The target is the putative dipicolinic acid synthetase A subunit from Bacillota, possibly a single domain of it: MEWNSFGVIGGDQRQIALAESMAADGYTVYAYGFDKAAELKGVRPAELRDLALVCDTIVLPLPVTRDGQHLNTPLGSELIPLDEEFAQLMRNRRVFGGMMDRLYQTSELWQEIDTRDYFAREELAVRNAALTAEGSIEIAMKEYPGAIGKSRCLVAGFGRIGKALAHMLRGLGARVSVSARRPEDFAWIEVYGYEPVHTGSICQKEQYDIIFNTIPARVFTRRVLSAIPTDTILIDLASAPGGVDTEAAEKLGIHVIPALSLPGKAAPKAAGEVIKGTIYNMMEE

The starting design is an 86-residue minibinder: MDEDKVREIMESAPGAELLEDTDVIEYGDLLVSVVSADGDDSGALVALYADDKDPDERALSLARSRIEALRENGINVSDVSEKYYR

Modelled complex:
Amino acid sequence: MEWNSFGVIGGDQRQIALAESMAADGYTVYAYGFDKAAELKGVRPAELRDLALVCDTIVLPLPVTRDGQHLNTPLGSELIPLDEEFAQLMRNRRVFGGMMDRLYQTSELWQEIDTRDYFAREELAVRNAALTAEGSIEIAMKEYPGAIGKSRCLVAGFGRIGKALAHMLRGLGARVSVSARRPEDFAWIEVYGYEPVHTGSICQKEQYDIIFNTIPARVFTRRVLSAIPTDTILIDLASAPGGVDTEAAEKLGIHVIPALSLPGKAAPKAAGEVIKGTIYNMMEE
Amino acid sequence: MDEDKVREIMESAPGAELLEDTDVIEYGDLLVSVVSADGDDSGALVALYADDKDPDERALSLARSRIEALRENGINVSDVSEKYYR
């Protein structure tokens, strides 16, 4: 086993960025499952079995699997089954992956393997939320014909994404309203200089130029949408089922833009750096 | 999906409150919504969401009870999505 070696197996452009960044830090990095991609700078391609023998630290993608049966390898030609043979290769390795629960169901051996789920880390969630917020602003700049500065922006929800997004929009000079439900959230919204709005009464009093939804519940119903001007842009950042009744929006002529998977789409290099930094933190603990 | 029946069932939970103007029902800090996936014969997707903490176990119990009530009343609940601390 090489001292300070990493094996990166599968993933998308984020994992390419992660692998290249680790190599630039001076680690020896092997990769498998990227034969559809251009050559990874400073990274050594290897067959899966050779990689598993050489590397003491293995990095799996985010999510590790989409179907519970195969590794997530969108940039690889070959399917990698998540079976007993795969788990055997990982024995005596330190394994990092994102959203590992379904992997653990593929073999009892995972109970004996040193595994860490980097998607469980709060610093990853916060930093990804900032990249999501940034990507949603990029969409807004492309779709909104006016300037973000002095525009009326609604951020629906005051979670990680909502907090980062409101902060960035205000930095651009937008007139920011934030929706929430709890009195303590209203207090913080006011302290930060935003206008608080109750989530149950969005768009009843004020109209907006741009609306960003972060709430993964159907807040934007036909009734709510009917109060929205047709020149308002509604960007839905929420994962399935989303926050917007898209059939109603279409019939009302409301411009709805779904905006999923933004860290990987808008800033794959930065998203790779977030994962790398999280893994480094976990290794130091 | 019979939206009136779904709303009646979901609102029947003790302390349930509809967020006015939305299809979202509050069970304490837990937000619950039920949406149609596709067409007339599609399943229902139940979304459970909590803002910034682990869900209250009482609220989760109410949600599970109401999901079961949906099934007992012929609603095909094909998926339950749980998103907490967003």

The site consists mainly of target loops around F158, R181, P216 and P241, bordered by helices carrying R160 and R223. Residues numbered above 100 belong to the target, and all others to the binder. Each mutant is compared with the parent, meaning the best design so far. All structures and outcomes come from a structure prediction model and have not been tested experimentally.

The first mutant changes E to N at position 26, in strand 1, where the glutamate forms a salt bridge with the target's R181. The change is computed to be unfavorable. No reliable binding pose emerges, perhaps because the shorter, neutral side chain cannot reach the arginine.

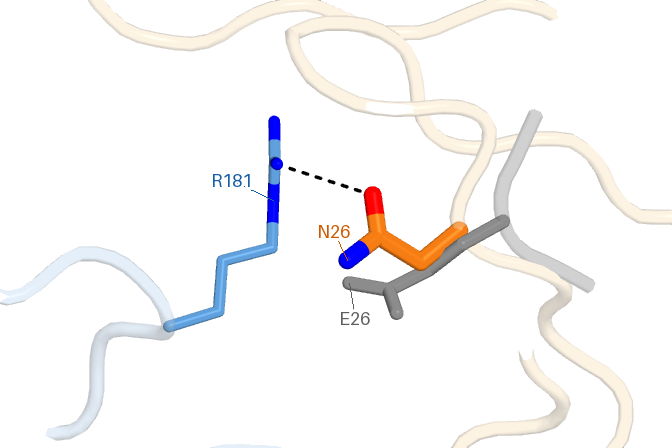
E to N at position 26 beside target R181, with the old side chain in gray, the new one in orange and the target in blue. Throughout, dashed lines are the polar contacts of just the one model drawn; the text goes by what most predictions agree on, which may be fewer bonds.

Changing E to Q at position 26 alters the same salt bridge partner. This is computed to be about neutral, and the parent stays. Q26 hydrogen-bonds to R181, suggesting that reach and a polar tip matter more here than charge.

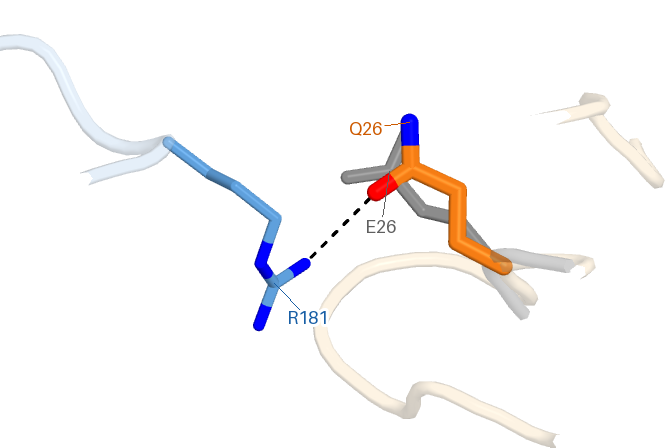
E to Q at position 26, with target R181.

Two loop changes come together, L to F at position 19 and V to E at position 24. L19 lies against the target's R181 and G200, and V24 against A217, R218 and V219. The pair is computed to be strongly unfavorable, and the model cannot place the binder with confidence. Either a bulky ring or a partly buried carboxylate could be responsible.

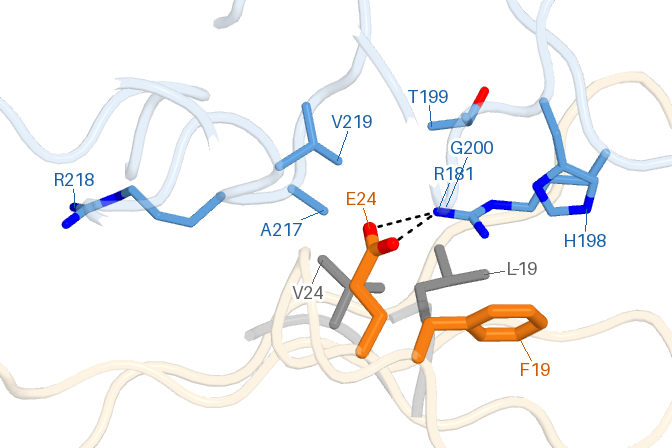
L to F at position 19 and V to E at position 24, with target residues including R181, G200 and A217 to V219.

Another mutant combines D to Y at position 52 with K to E at position 83. Loop residue D52 forms a salt bridge with R182, while K83, in strand 4, touches P216 and hydrogen-bonds to S239. Computed to be favorable, this mutant becomes the parent. Y52 rests on R182, and E83 keeps both of the lysine's contacts. Elsewhere, binder S33 gains contacts with A217 and the R218 backbone, and K53 pairs with target E122. Ring packing or an acid better suited to this arginine-rich site may help, but the two effects cannot be separated.

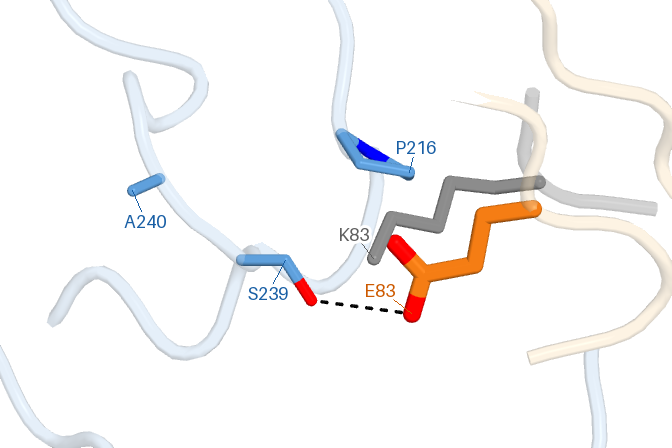
K to E at position 83, with target P216, S239 and A240.

In strand 2, L to R at position 31 replaces a leucine that lies against R181. The computed effect is strongly unfavorable. The binder has no dependable pose, plausibly because a long, positive side chain now crowds the target's arginine.

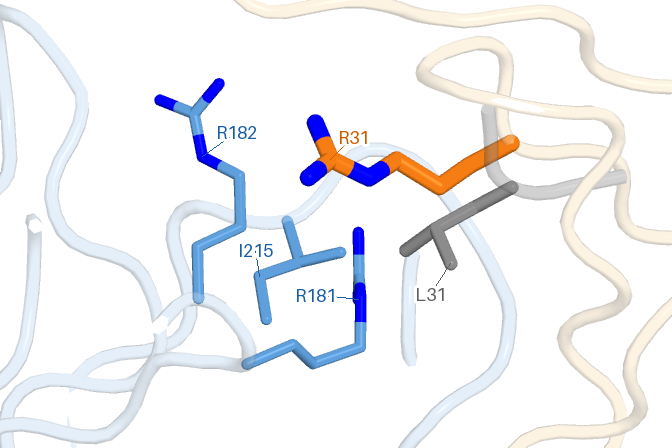
L to R at position 31, with target R181, R182 and I215.

L to Y at position 31 is paired with S to V at position 33. L31 contacts R181, and S33 touches A217 and hydrogen-bonds to the R218 backbone. Together they are computed to be strongly unfavorable, leaving the pose uncertain. Tyrosine may be too large and valine lacks the serine's hydroxyl, though neither can be blamed individually.

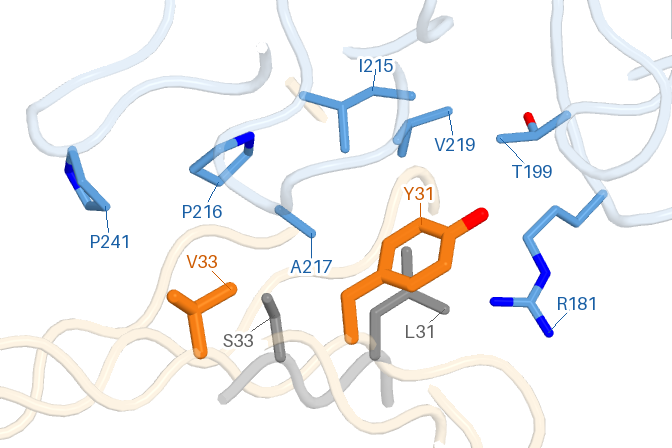
L to Y at position 31 and S to V at position 33, with target residues including R181, I215, A217 and V219.

Near the binder's C-terminus, Y to E at position 85 removes a ring that rests on G159 and R160, from a residue whose backbone hydrogen-bonds to R160. This is computed to be unfavorable. E85 keeps only the packing on R160, so the broad aromatic surface appears more useful than an opposite charge.

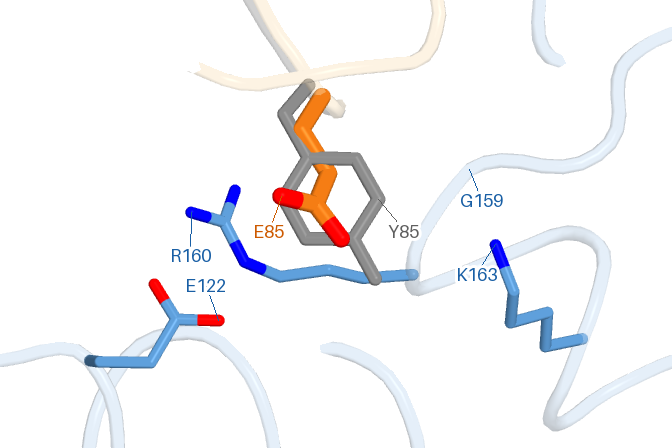
Y to E at position 85, with target E122, G159, R160 and K163.

T to I at position 22 alters a loop residue touching V219. The computed result is essentially unchanged, and the change is not kept. I22 has no persistent target contact. Binder E20 gains interactions with T221 and R223 while D21 loses some with the same residues, which may even out.

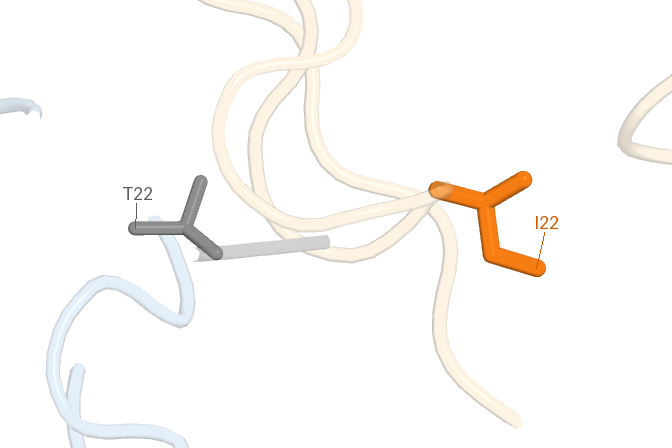
T to I at position 22, with the old binder laid onto the new pose and no target residue near enough to draw.

With L to K at position 31, the leucine against R181 is again replaced. The mutant is computed to be strongly unfavorable and has no trustworthy pose. Taken with the arginine result, this suggests that the position needs a compact, nonpolar side chain.

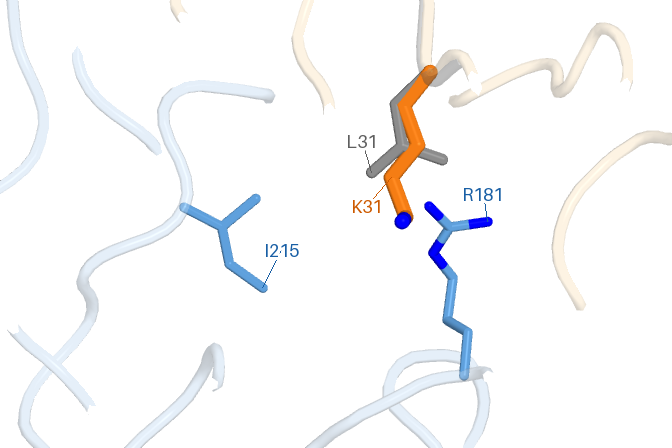
L to K at position 31, laid onto the parent's pose, with target R181 and I215.

R to E at position 86 changes the binder's terminal residue. In the parent, R86 makes backbone hydrogen bonds with R160 and I161, touches I161 and A238, and hydrogen-bonds to the L237 backbone. The substitution is computed to be unfavorable. E86 retains only the backbone bond to I161, although Y85 now touches E122. A shorter, acidic side chain probably fits this partly nonpolar recess poorly.

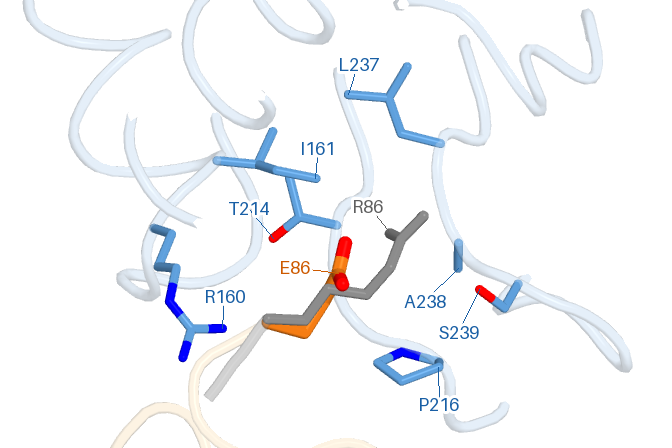
R to E at position 86, with target residues including R160, I161, L237 and A238.

V to A at position 24 trims the loop side chain lying on A217, R218 and V219. This is computed to be favorable and is carried forward. A24 only grazes R218, but binder L31 now reaches A217 and S33 packs against R218. The smaller residue may let strand 2 settle closer to the target loop.

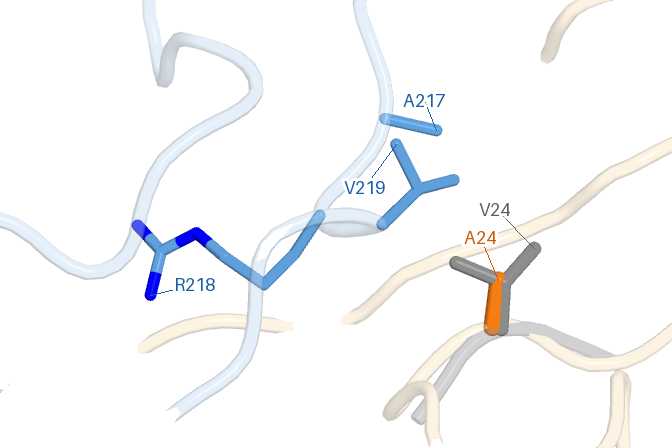
V to A at position 24, with target A217, R218 and V219.

The next change is R to M at position 86. Here the arginine touches I161, P216 and A238 and hydrogen-bonds to S239 and the backbones of I161 and L237. The computed outcome is about the same, so R86 remains. M86 keeps the I161 backbone bond and the P216 contact, while binder D23 gains packing and a backbone bond with R218. Positive charge thus seems dispensable if the side chain is long and can pack.

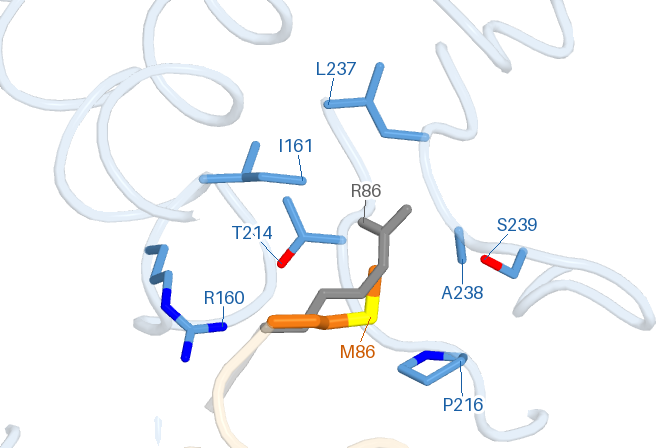
R to M at position 86, with target residues including I161, P216, L237 and S239.

Y to W at position 52 enlarges the ring resting on R182. It is computed to make little difference and is not adopted. W52 also lies on R182, so either ring appears to serve. Among other shifts, binder D51 trades its R181 salt bridge for contact with F158.

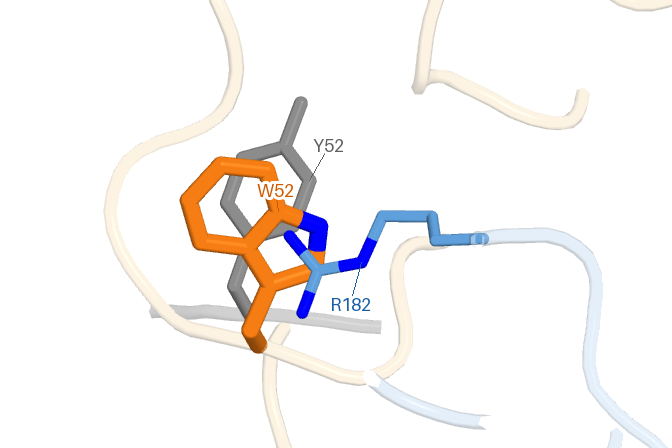
Y to W at position 52, with target R182.

In strand 3, A to V at position 47 enlarges a residue touching P241. The change is computed to be favorable, giving a new parent. V47 contacts both P216 and P241, probably filling nonpolar space between the prolines with a side chain well suited to a strand. D51 also exchanges its R181 salt bridge for a hydrogen bond to the F158 backbone.

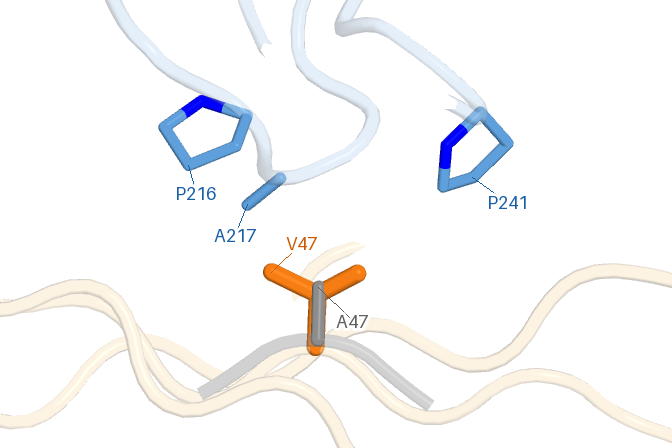
A to V at position 47, with target P216, A217 and P241.

S to V at position 81 replaces a strand 4 serine with no lasting target contact. This is computed to be favorable, and the mutant becomes the parent. V81 only brushes A240, and L31 gains packing on R181. These contacts explain little, although valine's preference for strands may steady the binder's sheet.

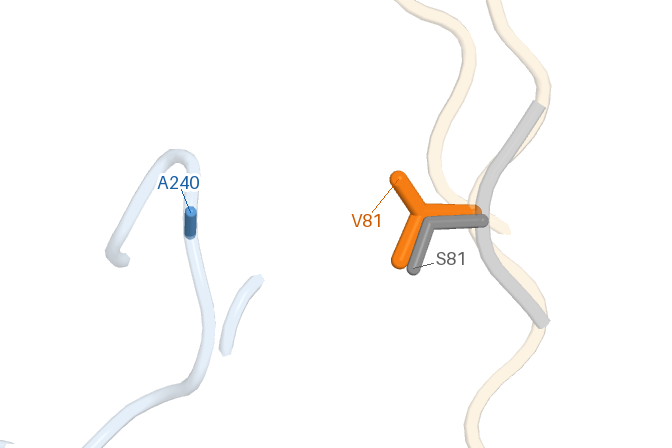
S to V at position 81, with target A240.

L to F at position 30 changes a strand 2 residue in marginal contact with R181. The computed effect is unfavorable. F30 is just as marginal. Binder G28 and D51 gain bonds to R181, but the D29 contact with R182, the V47 contact with A217 and the D51 bond to F158 disappear. The ring may shift the binder without adding useful surface.

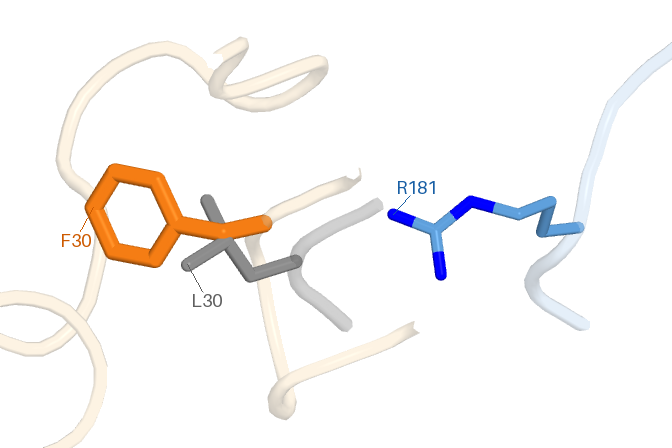
L to F at position 30, with target R181.

E to F at position 20 is combined with E to H at position 26. Loop residue E20 lightly touches G200 and Q204, and E26 forms the salt bridge with R181. This mutant is computed to be strongly unfavorable. F20 lies on Q204, H26 scarcely reaches R181, and L19 loses contact with T199. A weakened link to R181 would agree with the asparagine result, but position 20 may also contribute.

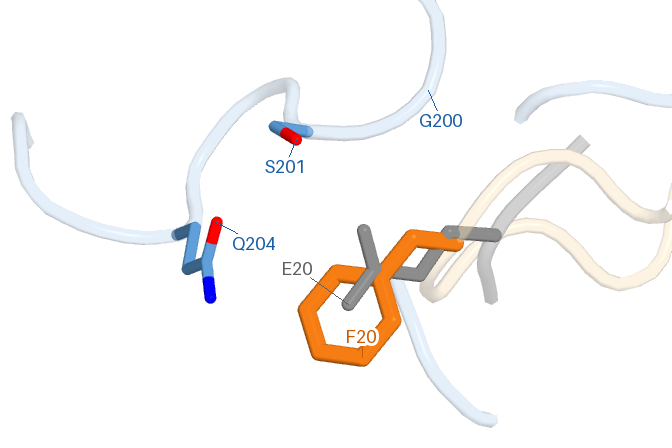
E to F at position 20, with target G200, S201 and Q204.

The best design carries V to A at position 24, A to V at position 47, D to Y at position 52, S to V at position 81 and K to E at position 83. It is computed to be far more favorable than the start, with a confidently modelled interface.

Its sequence is: MDEDKVREIMESAPGAELLEDTDAIEYGDLLVSVVSADGDDSGALVVLYADYKDPDERALSLARSRIEALRENGINVSDVVEEYYR

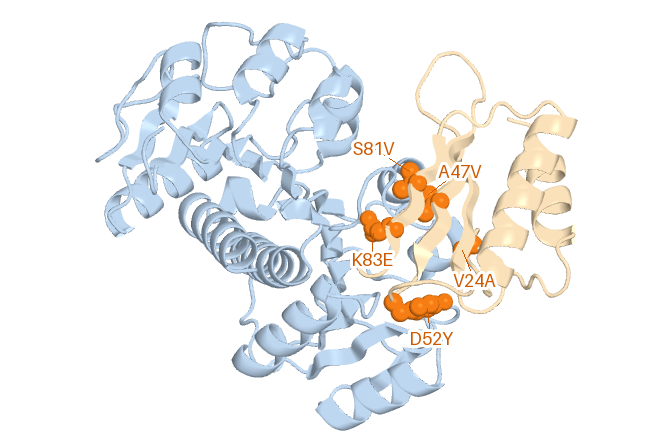
The final complex, with the target in pale blue, the binder in pale orange and side chains that differ from the start as orange spheres.

Against this target, the predictions favor leucine at position 31 and a long polar side chain, glutamate or glutamine, at position 26, both meeting R181. Along the target's P216 to V219 loop and P241, they favor a small residue at position 24 and valine at position 47, with S33 bonding to the R218 backbone. Valine is also preferred at position 81. Position 85 favors tyrosine against R160, and position 86 a long side chain such as arginine or methionine. An aromatic ring at position 52 and glutamate at position 83 are supported as a pair. L19, D21, V35, L45 and Y49 supply further modelled contacts but were never varied on their own.

The predictions disfavor positive charge at position 31, asparagine at position 26, phenylalanine at position 30, and glutamate at position 85 or 86. Despite the site's many arginines, they give no general advantage to added acids, and instead favor side chains whose size and reach match the local surface.